Reading a Minibinder Interface on a BrnT Family Toxin

The surface covered by the binder on this BrnT family toxin runs across several strands, a helical stretch and the adjoining loops. It mixes aromatic and aliphatic side chains with acidic ones.

The target sequence is: MSVPTTPEFEWDATKARENLKKHGVAFEEALTVFADPLARIFDDPDHSENEQRELIVGHSAQQRLLVVSFTERQPRTRIISAREATTLERRDYEENGPKTTA

The binder, a helical protein of 82 residues, starts as: MKKEKAEKFLKEFKEFAEALREAIKSNDVEEYIELMKEMQKLFLEFLKEADEDDEPIVREIASLLASIMIAASRAFKRRRKR

Co-folded model of the target and the binder:
């Protein structure tokens, strides 16, 4: 354990402010979706010209179901946008998640 | 939460992270899924006690899991996407 750990997330501060204003989701909340072990990752090949953008869908630490767009910029994960899942996305998430029948 | 308890949670998450990486290397999807279910239980316990002072710990857990979930997605589901 000789290497200091750094935060592995990054983002554009202007986009974070715009995202909070437009969608009501701070990127500080969005990153917590990556702490949800049941979150699911999807490729988004049609959205990027030259970047591999992906989506992660899962619950934030504030217990909202979010859709977070990100790209890998090793060693960091770059958050691009975040919003609440729609009603249809929530239904799809609940129907296709890990088996969680109580 | 108290610093000592937070460190205990983080230690357990790191141990799960190592086991998850081994399951990915072994291509053991069933073991990976079982470990993720156990981590979910641990994460829910953590959230019950977490407050705003625990944000750095949440960030560290997120960093650990992000790399693992991305690697698993590529190893198990998309190994020949294009």
């Amino acid at each position: 354990m000789s290497v200091p750990t750094t935060p592995e997330f990054e983002w554009d501060a202007t986009k974070a402010r715009e995202n909070l204003k437009k969608h009501g989701v701070a990127f500080e909340e969005a990153l917590t979706v990556f702490a949800d072990p049941l979150a699911r990752i999807f490729d988004d090949p049609d959205h990027s010209e030259n970047e591999q953008r992906e989506l992660i869908v899962g619950h934030s630490a504030q217990q909202r179901l979010l859709v977070v767009s990100f790209t890998e910029r090793q060693p960091r994960t770059r958050i691009i946008s975040a919003r609440e899942a729609t009603t249809l996305e929530r239904r799809d998430y609940e129907e296709n998640g890990p088996k969680t029948t109580a | 939460m108290k610093k000592e308890k937070a460190e205990k949670f983080l230690k357990e998450f790191k141990e799960f992270a190592e086991a998850l990486r081994e399951a990915i290397k072994s291509n053991d999807v069933e073991e990976y899924i079982e470990l993720m279910k156990e981590m979910q239980k641990l994460f829910l316990e953590f959230l019950k006690e977490a407050d705003e002072d625990d944000e750095p710990i949440v960030r560290e857990i997120a960093s650990l899991l992000a790399s693992i979930m991305i690697a698993a997605s590529r190893a198990f589901k998309r190994r020949r996407k294009r």

All structures and binding changes here are computed from predicted interfaces, not measured. Each mutant is compared with the parent sequence, meaning the best design so far. The starting design has no reliably predicted placement on the target.

The first mutant carries A62L, in binder helix 3. Judged against the parent sequence, it confers greatly improved predicted binding. The binder now takes up a defined position, with Leu62 against the target's Phe9, Leu31 and Thr32. Leucine probably fills a largely nonpolar space that alanine is too short to reach. A62L is carried forward.

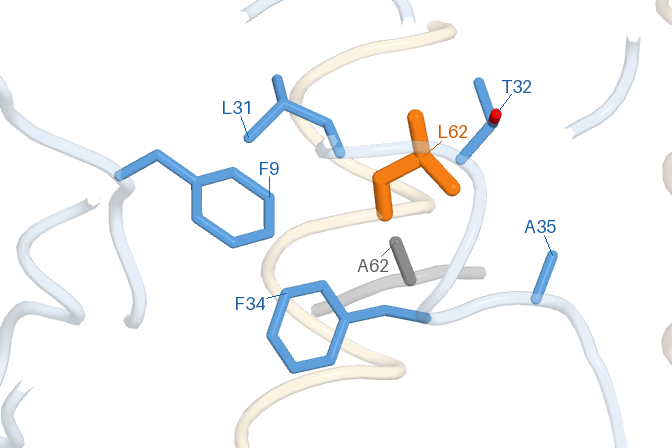
A62L is shown with the old side chain in gray, the new one in orange, and target Phe9, Leu31, Thr32, Phe34 and Ala35 in blue. Here and below, any dashes link polar atoms that lie close in one sampled model; the text counts only contacts that most of the models share.

Modeling suggests that, with R59I in helix 3 and K81N in the terminal loop, the binder loses affinity. Arg59 hydrogen bonds to the backbone of target Phe9 and rests on target Trp11. Isoleucine, shorter and without a side-chain donor, only grazes target Leu31, and binder Ser63 loses contact with target Glu8. Position 81 makes no lasting contact in either form, so losing the arginine is the likelier cause.

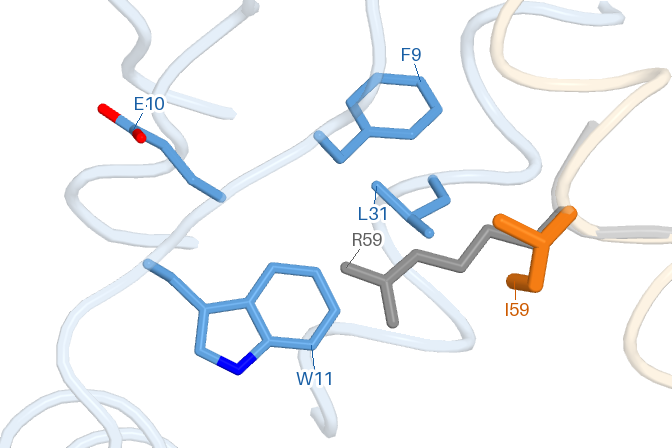
R59I is shown with target Phe9, Glu10, Trp11 and Leu31.

When L62I and L65P are introduced into helix 3, predicted binding is greatly weakened. In the parent sequence, Leu62 meets target Phe9, Leu31 and Thr32, and Leu65 covers target Phe34 and Ala35; the mutant cannot be placed reliably. Proline disrupts helical hydrogen bonding and isoleucine branches closer to the backbone than leucine, so either may contribute.

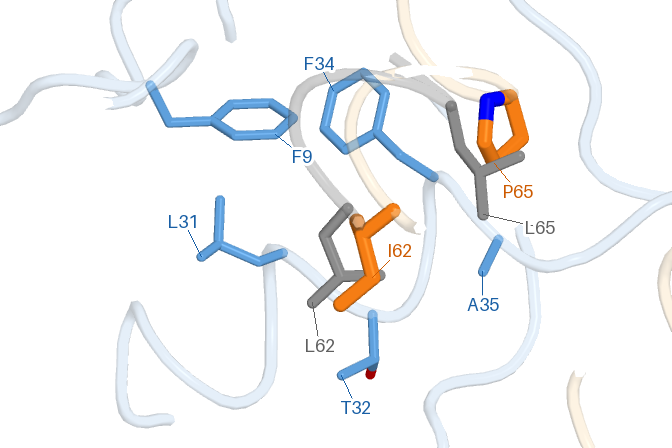
L62I and L65P are shown with target Phe9, Leu31, Thr32, Phe34 and Ala35.

Judged against the parent sequence, M36R and K37F, both in helix 2, confer improved predicted binding. The old side chains touch only target Pro37. Arg36 keeps that contact and adds hydrogen bonds to the backbone of target Phe34 and Asp36, while Phe37 spreads its ring over target Pro37 and Leu38. Both plausibly suit a stretch offering backbone carbonyls and nonpolar side chains, though their effects cannot be separated. Both join the parent sequence.

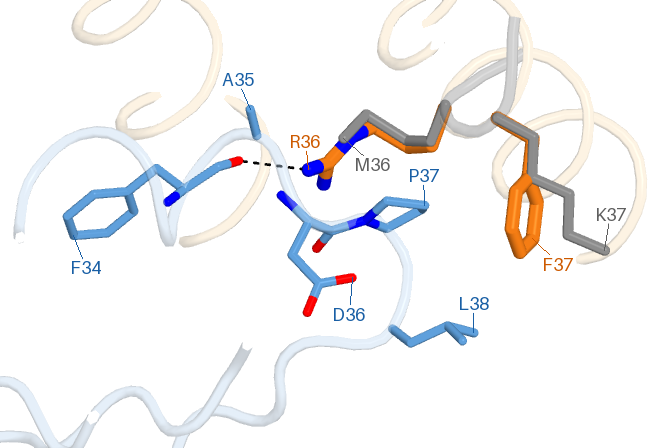
M36R and K37F are shown with target residues Phe34 through Leu38.

Upon S63Y and K77I in helix 3, the modeled binder loses affinity. Tyr63 retains serine's contacts with target Glu8 and Phe9, reaches target Pro7 and hydrogen bonds to the backbone of target Pro75. Binder Arg36 also gains a bond to the backbone of target Ala35. However, Ile77 gives up lysine's salt bridge to target Asp43 and merely brushes target Ile41, while binder Met69 leaves target Ile56. The losses appear to outweigh the gains: new contacts do not guarantee a better interface.

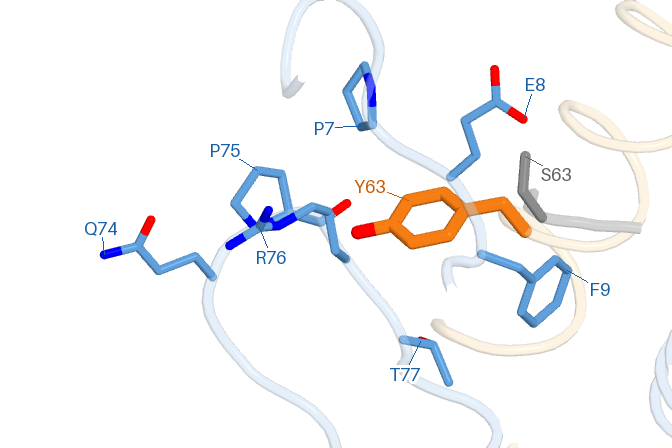
S63Y is shown with target Pro7, Glu8, Phe9 and Gln74 through Thr77.

When E52K and R59H enter helix 3, predicted binding is weakened. Position 52 has no stable target partner before or after. Arg59, in the current parent sequence, lies on target Trp11 and forms a salt bridge with target Glu28. Histidine, shorter and mostly uncharged, keeps neither interaction and only skims target Leu31, which probably explains the decline. Binder Ser63 again loses target Glu8.

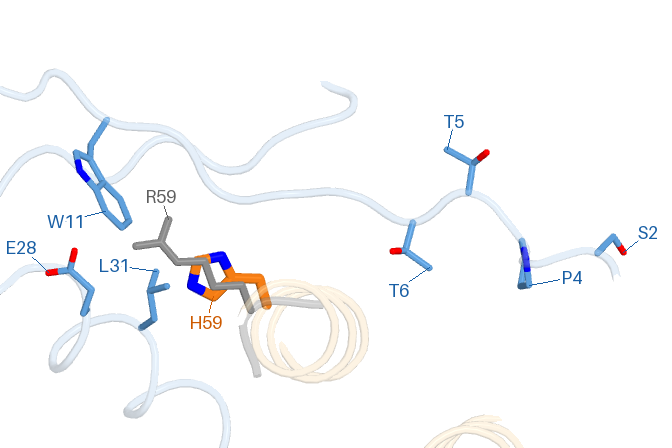
R59H is shown with target residues including Trp11, Glu28 and Leu31.

Relative to the parent sequence, P56K and R59I in helix 3 confer diminished predicted binding. Neither residue at 56 engages the target steadily, and Ile59 trades target Trp11 and Glu28 for a glancing contact with target Phe9. Each replacement of Arg59 has a companion edit, but the repeated losses suggest that its reach and charge matter.

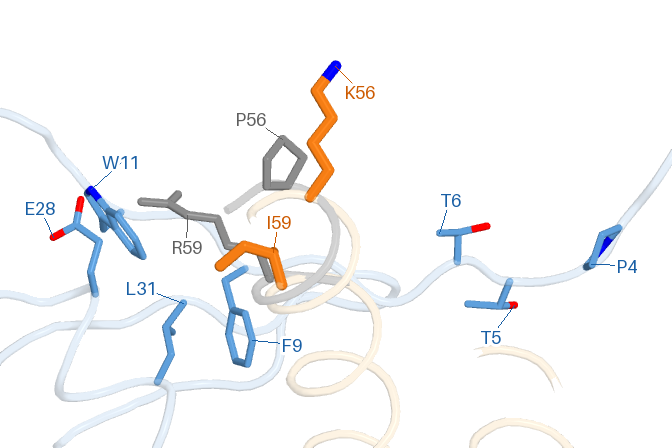
R59I and P56K are shown with target residues including Phe9, Trp11, Glu28 and Leu31.

Modeling suggests that, with F37G in helix 2 and P56Y in helix 3, the binder loses much of its affinity. Position 56 still makes no persistent contact. Glycine removes the ring covering target Pro37 and Leu38, leaving only a faint touch on the proline. Lost nonpolar contact and a more flexible helix are both reasonable explanations.

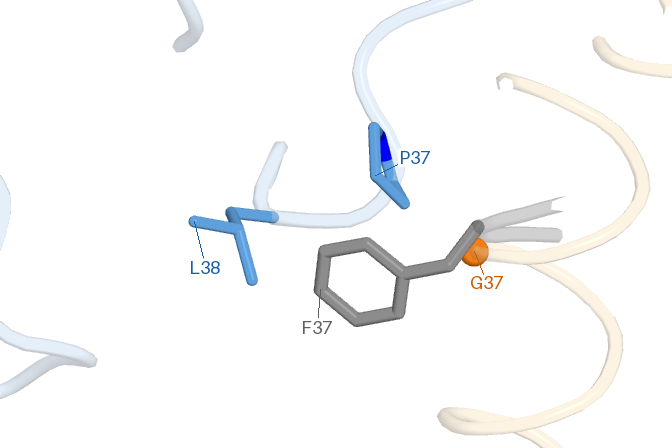
F37G is shown with target Pro37 and Leu38.

When E55P and L65F are introduced into helix 3, predicted binding falls sharply, and no dependable arrangement of the complex emerges. In the parent sequence, Glu55 has no steady partner and Leu65 sits on target Ala35. Phenylalanine may be too bulky there, or proline may distort the binder's backbone.

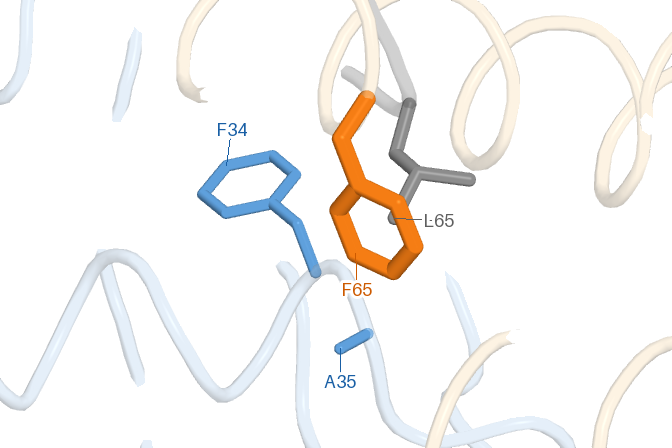
L65F is shown with target Phe34 and Ala35.

Judged against the parent sequence, F37Y and F43L in helix 2 confer greatly diminished predicted binding. Tyr37 still covers target Pro37 and Leu38, but Leu43 hardly reaches target Ala35, on which Phe43 rests. Along helix 3, Arg59 loses target Trp11, and Leu62 and Ser63 lose target Phe9, while Ile70 gains target Thr77 and Arg74 gains target Glu72. This suggests that two conservative edits can together shift how the whole binder sits.

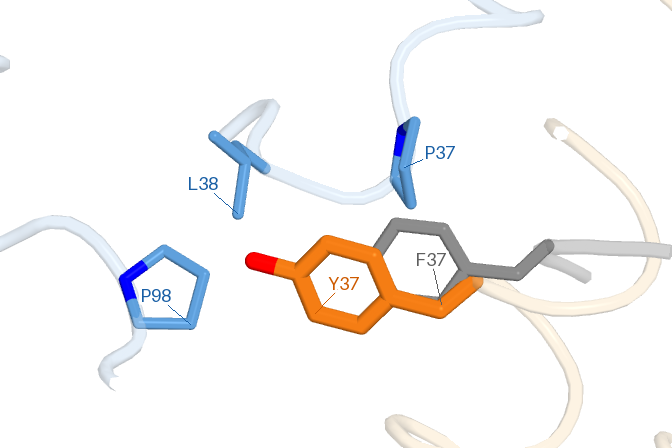
F37Y is shown with target Pro37, Leu38 and Pro98.

Upon I70S alone, in helix 3, the modeled binder suffers a large loss of affinity. Ile70 lies against target Phe70 and Glu72; serine instead hydrogen bonds to target Glu54. A hydrogen bond that must compete with water is apparently poor compensation for nonpolar contact with an aromatic ring.

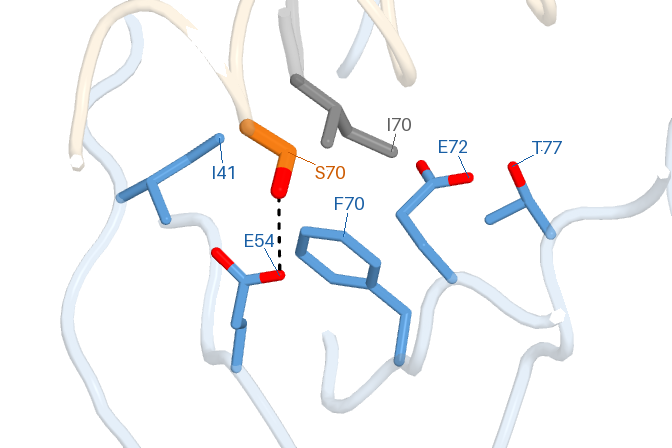
I70S is shown with target Ile41, Glu54, Phe70, Glu72 and Thr77.

When Q40V in helix 2 and S63D in helix 3 are introduced, predicted binding is greatly weakened. Gln40 contacts target Pro37 and Ser63 contacts target Glu8 and Phe9, whereas the mutant's placement is uncertain. Aspartate could be repelled by that glutamate, and valine is a poor helix former, so both edits are suspects.

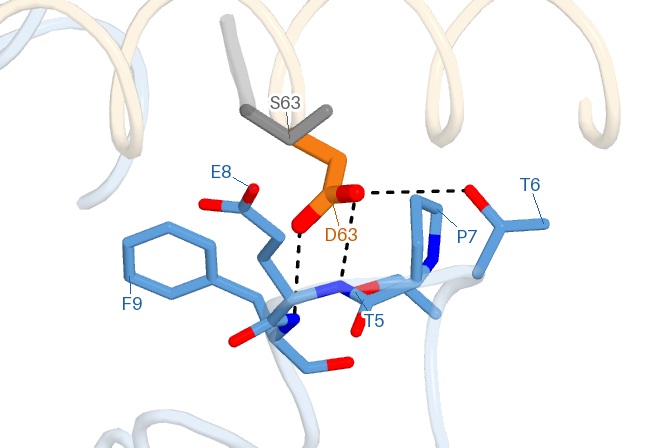
S63D is shown with target residues Thr5 through Phe9.

Compared with the parent sequence, Q40N and S63G confer diminished predicted binding. Asn40 preserves the contact with target Pro37, but Gly63 scarcely meets target Glu8 and Phe9. Position 63 seems to need some side chain, although an effect of the shorter amide at 40 cannot be excluded.

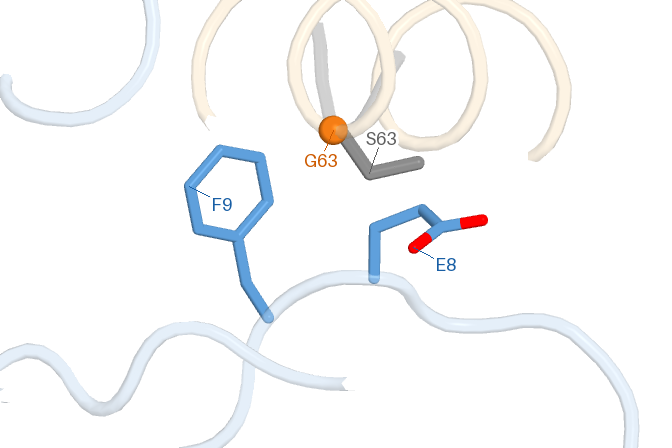
S63G is shown with target Glu8 and Phe9.

Modeling suggests that, upon K81N alone, the binder retains about the same affinity. Neither lysine nor asparagine at this loop position holds onto the target, and the edit is not kept. The result supports the inference that R59I drives the loss in their earlier pairing.

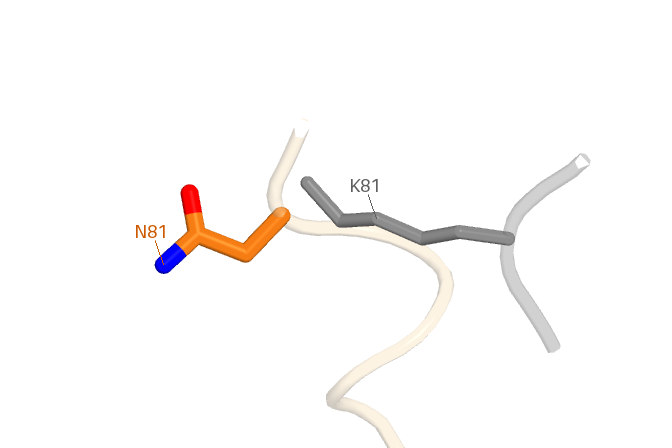
K81N is shown with the old binder laid onto the new pose and no target residue near enough to draw.

When L62E is introduced into helix 3, predicted binding is severely weakened, and the binder no longer has a well-defined position. Replacing leucine beside target Phe9, Leu31 and Thr32 would bury a charge in mostly nonpolar surroundings, a likely reason for the loss.

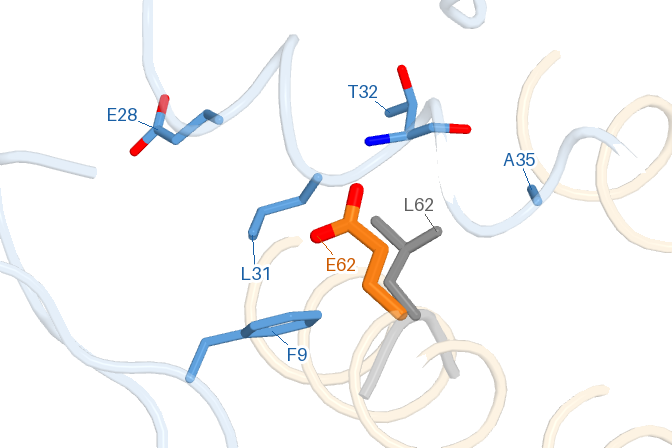
L62E is shown laid onto the earlier design's pose, with target Phe9, Glu28, Leu31, Thr32 and Ala35.

Judged against the parent sequence, E55R and S63A in helix 3 confer improved predicted binding. Glu55 has no steady partner, whereas Arg55 forms a salt bridge with target Glu28. Ala63 keeps serine's contacts with target Glu8 and Phe9 and adds target Pro7. Charge complementarity and a small, helix-favoring side chain may both help, and both edits are kept.

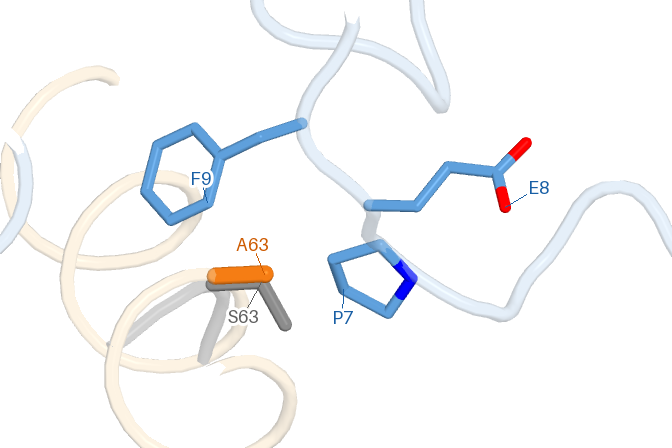
S63A is shown with target Pro7, Glu8 and Phe9.

The best design overall combines M36R, K37F, E55R, A62L and S63A. It has a confidently modeled interface and is predicted to bind far better than the starting design.

Its sequence is: MKKEKAEKFLKEFKEFAEALREAIKSNDVEEYIELRFEMQKLFLEFLKEADEDDRPIVREILALLASIMIAASRAFKRRRKR

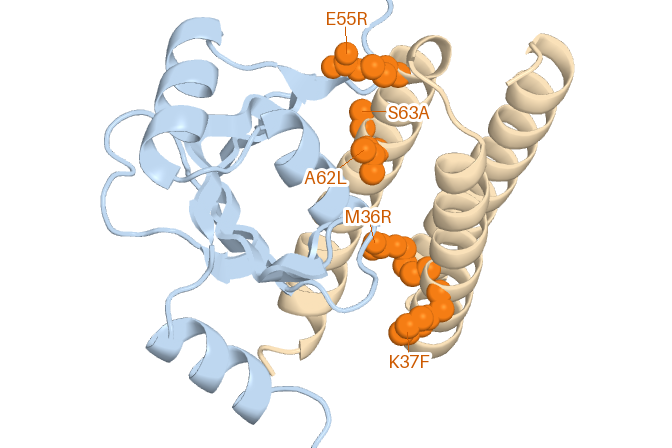
The final complex is shown with the target in pale blue, the binder in pale orange and side chains that differ from the start as orange spheres.

For this target, the predictions favor a helix 3 with a nonpolar center. That means leucine at 62 against target Phe9, Leu31 and Thr32, a small side chain such as alanine at 63, leucine at 65 on target Ala35, and isoleucine at 70 against target Phe70. Binder Ala66 and Met69 extend this face, though neither is varied. Positive charges flank it: Arg55 and Arg59 pair with target Glu28, Arg74 with target Glu54 and Glu72, and Lys77 with target Asp43. On helix 2, the favored set is Arg36 for backbone hydrogen bonds, with Phe37, Gln40 and Phe43 covering target Ala35, Pro37 and Leu38.

The predictions disfavor a negative charge at binder position 62 and a small polar residue at 70. Less certainly, because the edits come in pairs, they argue against replacing Arg59, Lys77 or Phe43, against glycine at 37 or 63, against aspartate at 63, and against proline or a bulky ring at 65.